Engineer: The target is a four helix bundle protein from Glaciecola: MYQYQLDSYERAVRAQNCGHDVDIIDCYVHLGLQRAQQCQTGADTRRVYFRVISTLEEAMCDHLLSAHWRQHCFRVIKRLTPLIFEILNENEYRKLIAKISSLAEYFLPTKRSQQSR

The starting antibody Fv, numbered sequentially along each chain, is: VH: EVKLEESGGGLVQPGGSLKLSCAASGFTLDDYQMSWVRQTPDKRLELVAATSKGFRRIYYPDSVKGRFTISRDRAKNTLYLQMSSLKSEDTAMYYCTRTSDPSYGLFDYWGQGTLVTVSA VL: DIVMTQSQKFMSTSVGDRVTVTCKASQNGFNFVAWYQQKPGQSPKGLIYSDDFRASGVPDRFIGSGSGTDFTLTISNVQSGDLAEYFCQQYDGLRRTFGAGTKLELK

Here is the predicted structure of the unmutated complex.
Amino acid sequence: MYQYQLDSYERAVRAQNCGHDVDIIDCYVHLGLQRAQQCQTGADTRRVYFRVISTLEEAMCDHLLSAHWRQHCFRVIKRLTPLIFEILNENEYRKLIAKISSLAEYFLPTKRSQQSR
Amino acid sequence: EVKLEESGGGLVQPGGSLKLSCAASGFTLDDYQMSWVRQTPDKRLELVAATSKGFRRIYYPDSVKGRFTISRDRAKNTLYLQMSSLKSEDTAMYYCTRTSDPSYGLFDYWGQGTLVTVSA
Amino acid sequence: DIVMTQSQKFMSTSVGDRVTVTCKASQNGFNFVAWYQQKPGQSPKGLIYSDDFRASGVPDRFIGSGSGTDFTLTISNVQSGDLAEYFCQQYDGLRRTFGAGTKLELK
């Protein structure tokens, strides 16, 4: 039951095909965190967290999606990083943060670009 | 109800030592990131020690590294700050803090503080 | 380490006004900003986390904003109870650095 809901929201986040309301992204993350809390092993919990992060990262970098959608994905990734810190060692954490920061700088518009769309 | 209650502050001479306590209730210490934050007389806030969940990682800023030690007693659900080689610039109100959730990073609960005065 | 600069130490306002407290990070990058309120004789209280999310029980007239190096806390329809000191804070893992604070005073 929960698997179908998470998969459905995940597809909607990747494609922005169920409207433009960024609440869809927030719901996806909520369901993903719920799934992670139900996991029996640390490996499964880690796998779910990286699944959510990867989905948000892919959507953030997809120029076919609206700027507002892509910026919200980045905003949500930022919110999740204290949790990611707890499951990664220092080197893994620093590499992940550096990657996400570089991708956001390259793919996301500046404040001036946000006004244009 | 989440509650943090600091104790053990007082007047101490430079070079002295002091151990602060923070009794926690309403939650288990090891399930959260815990920190000590001080506020100096000029109202500036400074982190002086922090732990990840279960004390797996510990951070000290350079200003106190080697002089301050964060620890806990799981049975008493109490956080400690052992301070040694105290200096006048360590004079401050010392707060025990909890991060609201590892996902968010906010200090959502603060104790009332315990005053440490380092004076000759 | 990141330095968080609150360039205004004091700001004067009137009840009903809109006021904006600013905070600048010393480095561009992956900065997470929280905001705290401290009234005289009290411990700090969390208002905003992850740049623009309000903590539980915080009125919606408190609005966090910003990205990169430039962050703001806007208080609309200022109330007398909002007269306090406001601190920004950057966080990264276990590391935390605070701004020097901005005191909001009544005109």

Analyst: Every structure and outcome here is a computed prediction rather than a laboratory measurement.

Engineer: How does binding shift with VL Y to N at position 49 and S to R at position 50?

Analyst: Predicted binding shifts downward, so the start remains the working design. Framework Y49 and CDR-L2 S50 both rest against target R79. Asparagine loses that contact, and arginine only grazes R79, perhaps because like charges repel. VL D51 also loses its salt bridge to target K78.

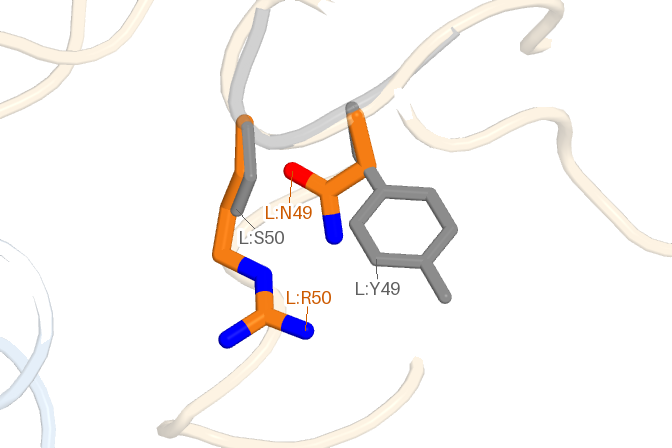
VL Y to N at position 49 and S to R at position 50 appear with the old binder overlaid on the new pose, old side chains gray, new ones orange, and no target residue (blue elsewhere) near enough to draw. Throughout, dashed lines are the polar contacts of just the one model drawn; only those that persist from model to model count as bonds in the text.

Engineer: Would VH S to Y at both positions 52 and 103 improve on the working design?

Analyst: No, a predicted setback. The tyrosines add packing, on target F85 and E86 from position 52 and on P82 from position 103. However, VH Q33 and the VH K53 backbone lose their hydrogen bonds to E86, which a new K53 salt bridge apparently cannot offset.

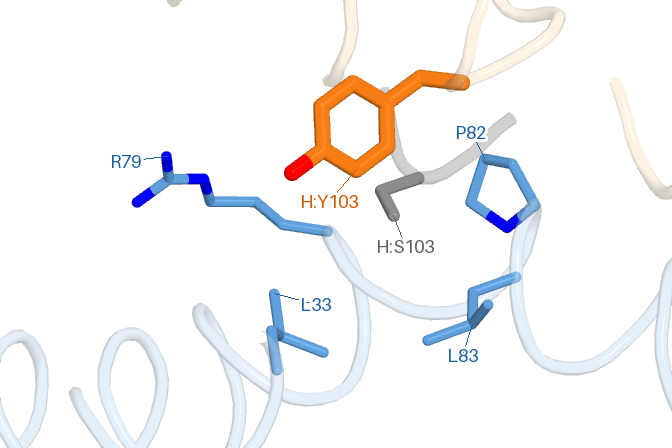
VH S to Y at position 103 is shown with target L33, R79, P82 and L83.

Engineer: What happens to binding with VL F to L at position 30?

Analyst: Predicted binding improves, and this becomes the working design. In CDR-L1, leucine still lies against target F74, K78 and I97, giving up T81, I100 and S101. Elsewhere, VL Y49 gains a hydrogen bond to target R79, while VL D92 loses its bond to Y93. The smaller hydrophobe may fit more comfortably, though the contacts alone don't explain the gain.

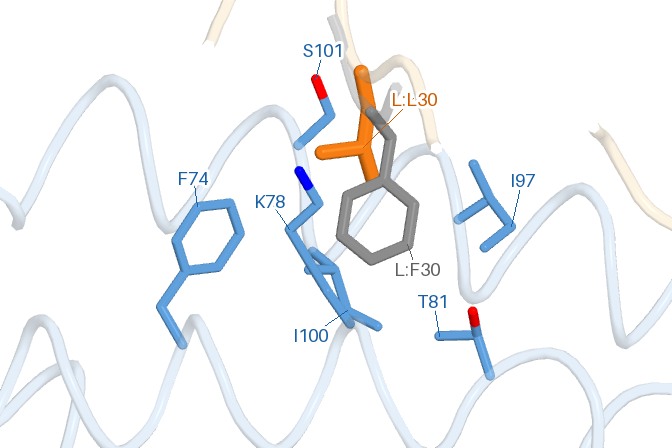
VL F to L at position 30 appears among target F74, K78, T81, I97, I100 and S101.

Engineer: Gain, loss or neutral: VL D to Q at position 52 with D to F at position 92?

Analyst: A large predicted loss. These aspartates form salt bridges with target R75 and R94, respectively, and the variant has no reliable modelled placement. Removing negative charge opposite arginines is a plausible cause.

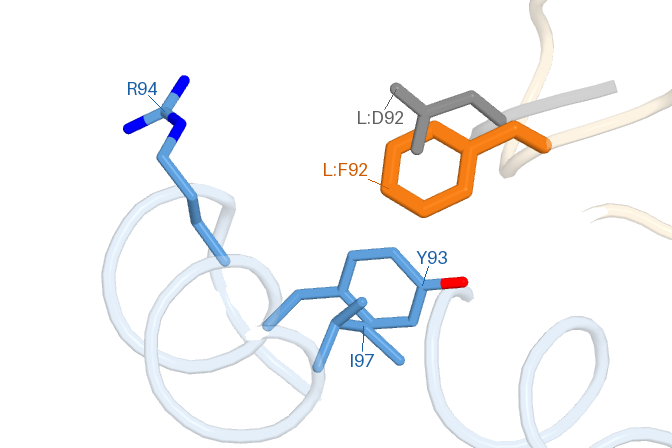
VL D to F at position 92 is drawn with target Y93, R94 and I97.

Engineer: Would VH G to P at position 105 with VL L to T at position 30 make the binder better?

Analyst: Probably not; the prediction is worse. Proline settles against target P82, but neighbouring VH Y104 stops packing against R79. Threonine trades leucine's contacts with target F74, K78 and I97 for a hydrogen bond to S101, possibly a poor exchange on a largely nonpolar patch.

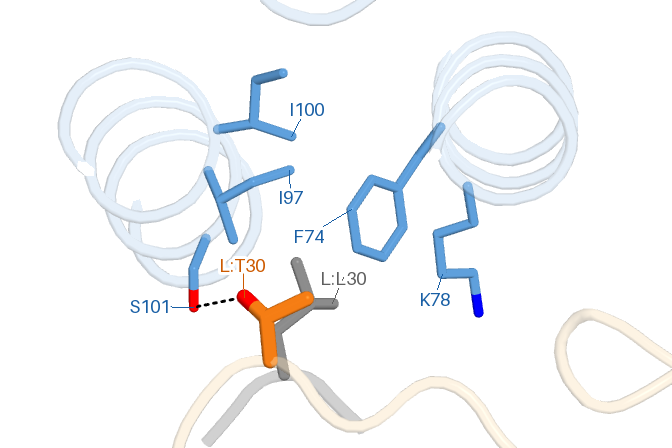
VL L to T at position 30 is shown with target F74, K78, I97, I100 and S101.

Engineer: Is VL F to Y at position 53 with G to D at position 93 likely to gain or lose affinity?

Analyst: It is expected to lose a great deal. Beforehand, F53 leans on target R75 and R79, and G93 in CDR-L3 skims target F85 and Y93. Afterwards, the binding arrangement is too uncertain to show which substitution is responsible.

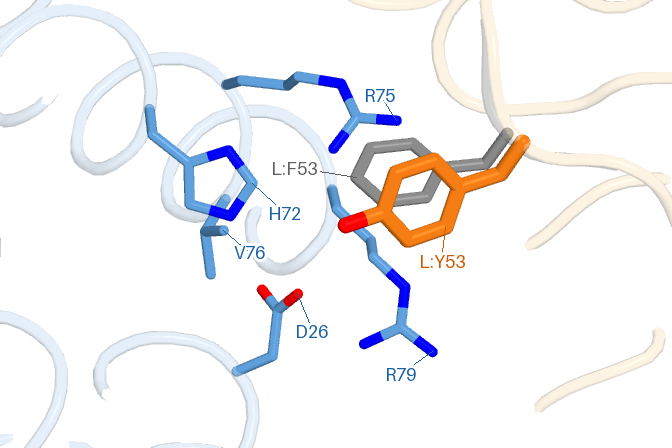
VL F to Y at position 53 is overlaid on the earlier pose, with target D26, H72, R75, V76 and R79.

Engineer: Does binding shift with VH Y to L at position 104 and VL F to N at position 32?

Analyst: It shifts upward in the prediction, and both join the working design. In CDR-H3, the tyrosine contacts target R79, whereas leucine meets nonpolar P82 and L83. In CDR-L1, phenylalanine lies against target K78, T81 and I97; asparagine keeps the K78 packing and hydrogen bonds to its backbone and to T81. Both look chemically well matched, but their contributions can't be separated.

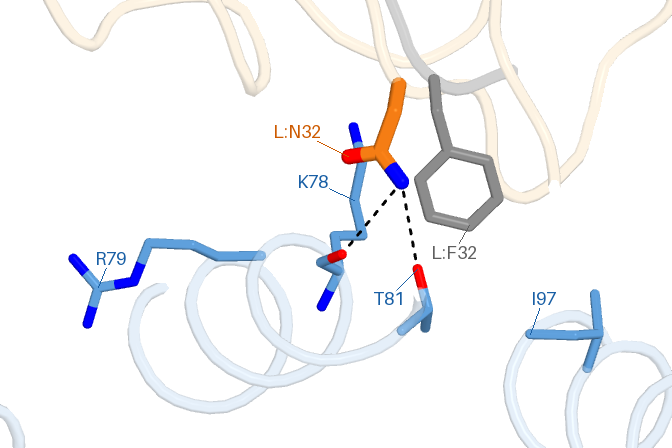
VL F to N at position 32 appears with target K78, R79, T81 and I97.

Engineer: Would switching to VH R to W at position 57 with VL G to H at position 93 be an improvement?

Analyst: No, a severe predicted setback, with no dependable pose. R57 in CDR-H2 bonds to the target backbone at F85 and L88 and pairs with E90, while G93's backbone bonds to target Y93. Either bulky ring might disrupt this region.

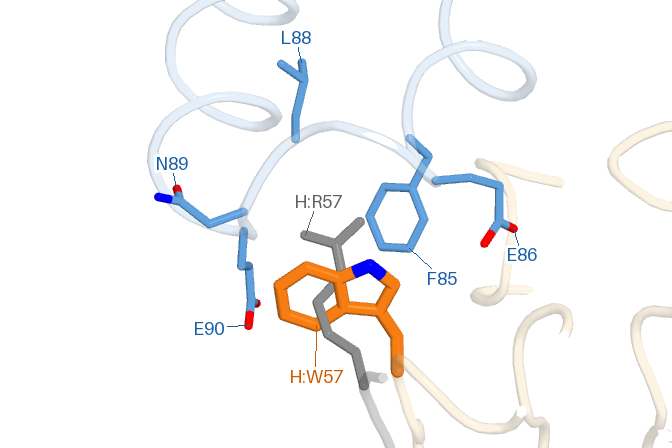
VH R to W at position 57 is drawn with target F85, E86, L88, N89 and E90.

Engineer: What happens with VL N to W at position 32 and F to Q at position 53?

Analyst: Modelled binding deteriorates sharply. Tryptophan presses against target K78 and R79 but forfeits asparagine's hydrogen bonds, and glutamine drops phenylalanine's contact with R79. This suggests that position 32 suits a small polar group and position 53 a hydrophobic one.

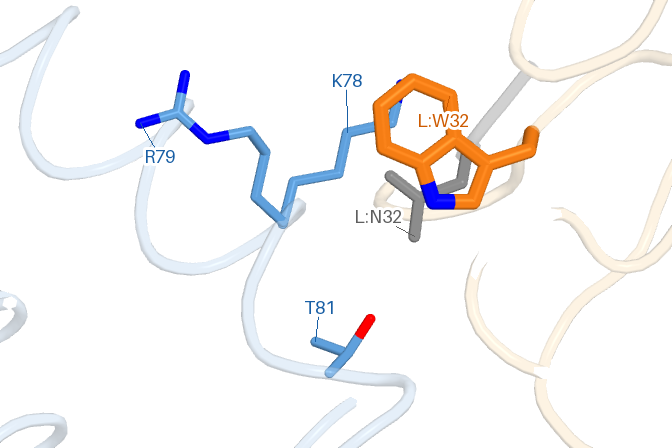
VL N to W at position 32 is shown with target K78, R79 and T81.

Engineer: How would you label VH S to H at position 52 with VL D to S at position 52?

Analyst: A predicted loss. Histidine reaches target F85 and hydrogen bonds to E86, but VH Q33 and K53 lose their bonds to E86. That echoes the tyrosine design, suggesting that bulk here displaces neighbours. The VL serine also gives up the salt bridge to target R75.

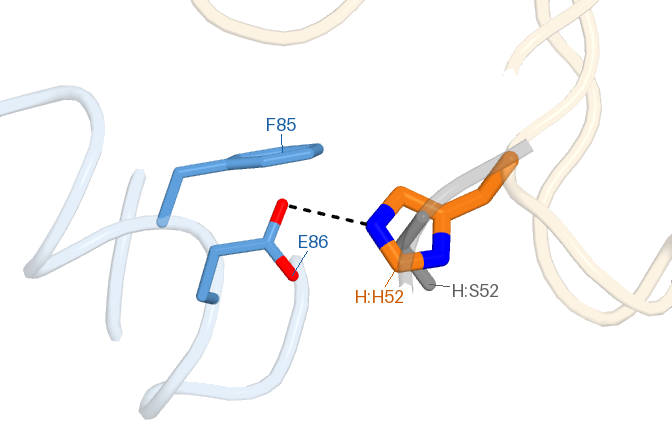
VH S to H at position 52 appears beside target F85 and E86.

Engineer: Would VH S to L at position 103 with VL F to I at position 53 make it better?

Analyst: Probably, yes; predicted binding improves, and both carry forward. Serine only brushes target P82, while leucine also lightly touches L33, R79, L80 and L83. Isoleucine preserves the packing against R79. Loose cover over a mostly nonpolar surface may help, but no firm new contact explains the result.

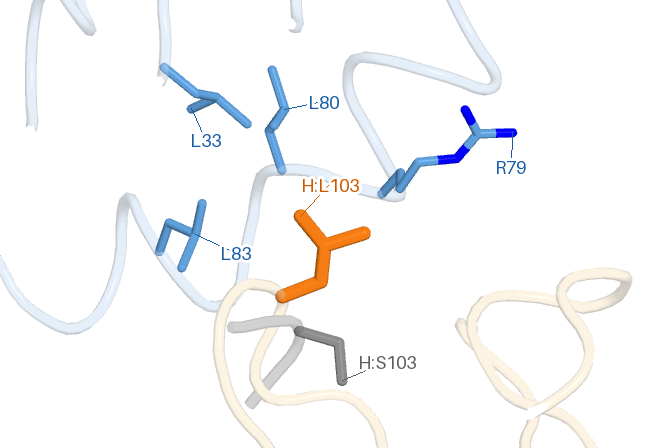
VH S to L at position 103 is drawn with target L33, R79, L80 and L83.

Engineer: Is VH R to N at position 56 likely to gain or lose affinity?

Analyst: Likely neither; predicted affinity holds, and the working design keeps arginine. Its salt bridge and hydrogen bond to target E86 disappear with asparagine, so they seem dispensable, perhaps because VH Q33 and K53 also engage E86.

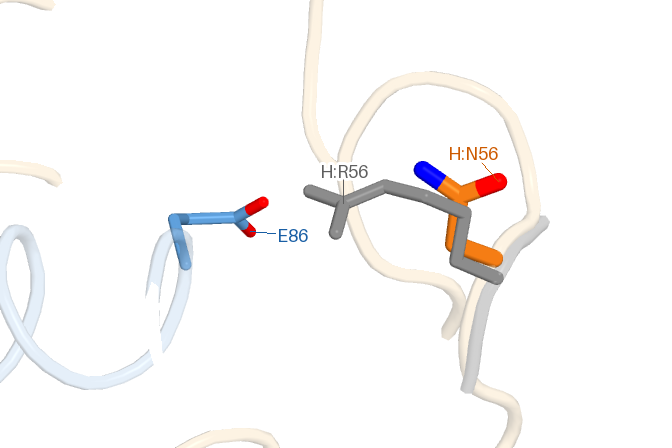
VH R to N at position 56 is shown beside target E86.

Engineer: Which way, if any, does binding move with VL N to D at position 31 and G to L at position 93?

Analyst: Far downward, by prediction. Position 31 loses its backbone hydrogen bond to target K78. Leucine adds packing against target F85, E90 and Y93, yet VH R57 loses its salt bridge to E90, and VL N32 its bond to T81. Extra bulk may push the binder out of register.

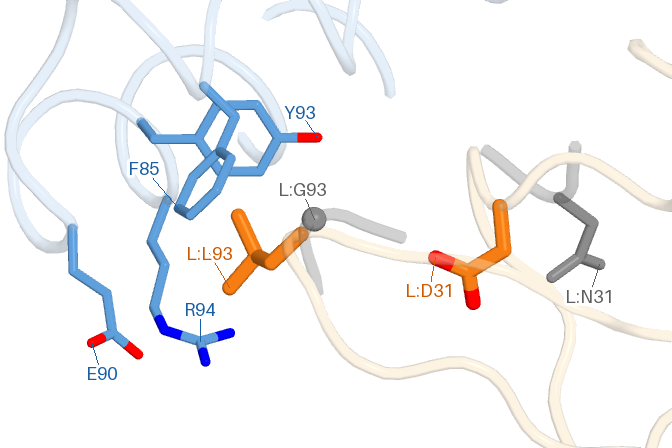
VL N to D at position 31 and G to L at position 93 appear with target F85, E90, Y93 and R94.

Engineer: Would VH R to F at position 57 with VL I to L at position 53 beat the working design?

Analyst: No, it is a lateral change in the prediction, and neither is kept. Phenylalanine lies against target F85, L88 and N89, possibly compensating for arginine's lost bonds to L88 and E90. Leucine meets target R79 as isoleucine does.

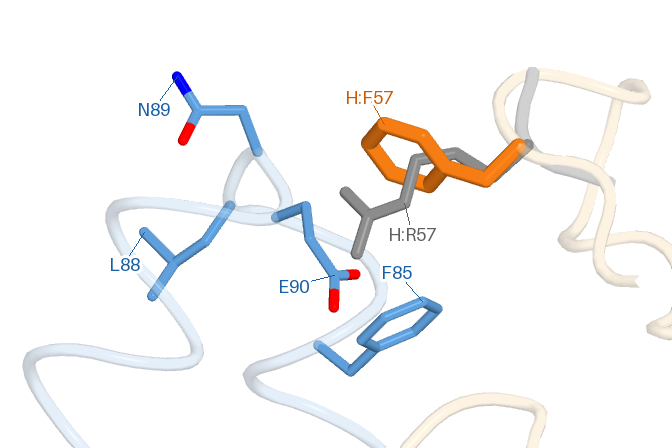
VH R to F at position 57 is drawn with target F85, L88, N89 and E90.

Engineer: What happens to binding with VL L to V at position 94?

Analyst: Predicted binding stays level, so leucine remains. Both side chains rest on target F85 from CDR-L3, suggesting that the shorter hydrophobe reaches far enough.

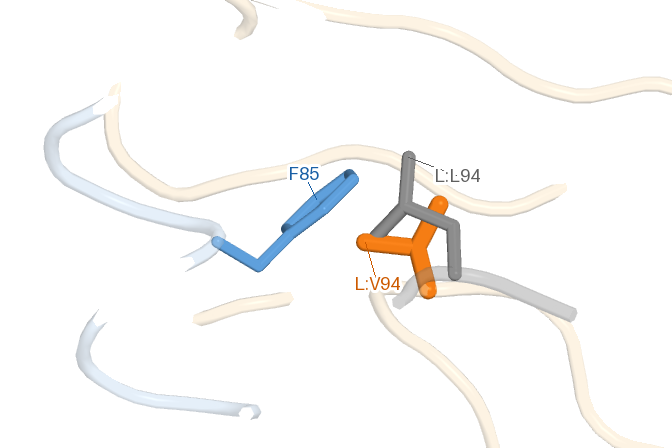
VL L to V at position 94 is shown beside target F85.

Engineer: Which design comes out best?

Analyst: The one carrying VH L103 and L104 with VL L30, N32 and I53, predicted to bind far better than the start, with a confidently modelled interface: VH: EVKLEESGGGLVQPGGSLKLSCAASGFTLDDYQMSWVRQTPDKRLELVAATSKGFRRIYYPDSVKGRFTISRDRAKNTLYLQMSSLKSEDTAMYYCTRTSDPLLGLFDYWGQGTLVTVSA VL: DIVMTQSQKFMSTSVGDRVTVTCKASQNGLNNVAWYQQKPGQSPKGLIYSDDIRASGVPDRFIGSGSGTDFTLTISNVQSGDLAEYFCQQYDGLRRTFGAGTKLELK

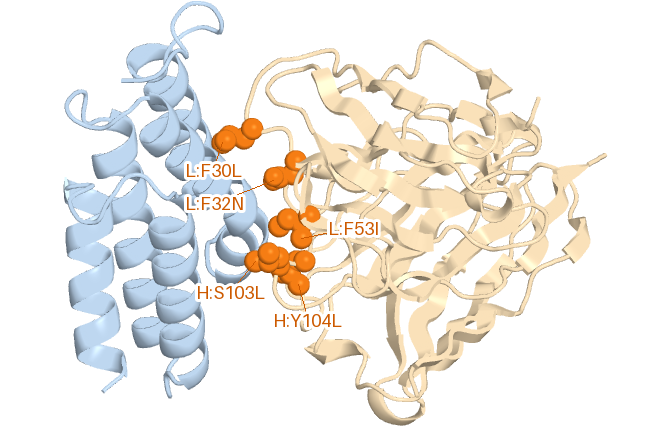
The whole final complex shows the target pale blue, the binder pale orange, and side chains that differ from the start as orange spheres.

Engineer: What does this target want from a binder?

Analyst: The predictions favor medium-sized hydrophobes at VL 30 against target F74 and I97, at VL 53 against R79, and at VH 103 and 104 near P82 and L83. Only the gain from VL L30 is isolated by a single substitution.

They also favor polar partners: VL N32 for target K78 and T81, VL D51 and D92 for target K78 and R94, and VH Q33 and the K53 backbone for target E86. Around target F85 and E86, VH 56, VH 57 and VL 94 tolerate some change.

They disfavor bulky rings at VH 52, removing the aspartates at VL 52 and 92, and replacing VL G93, though each of those warnings rests on paired substitutions.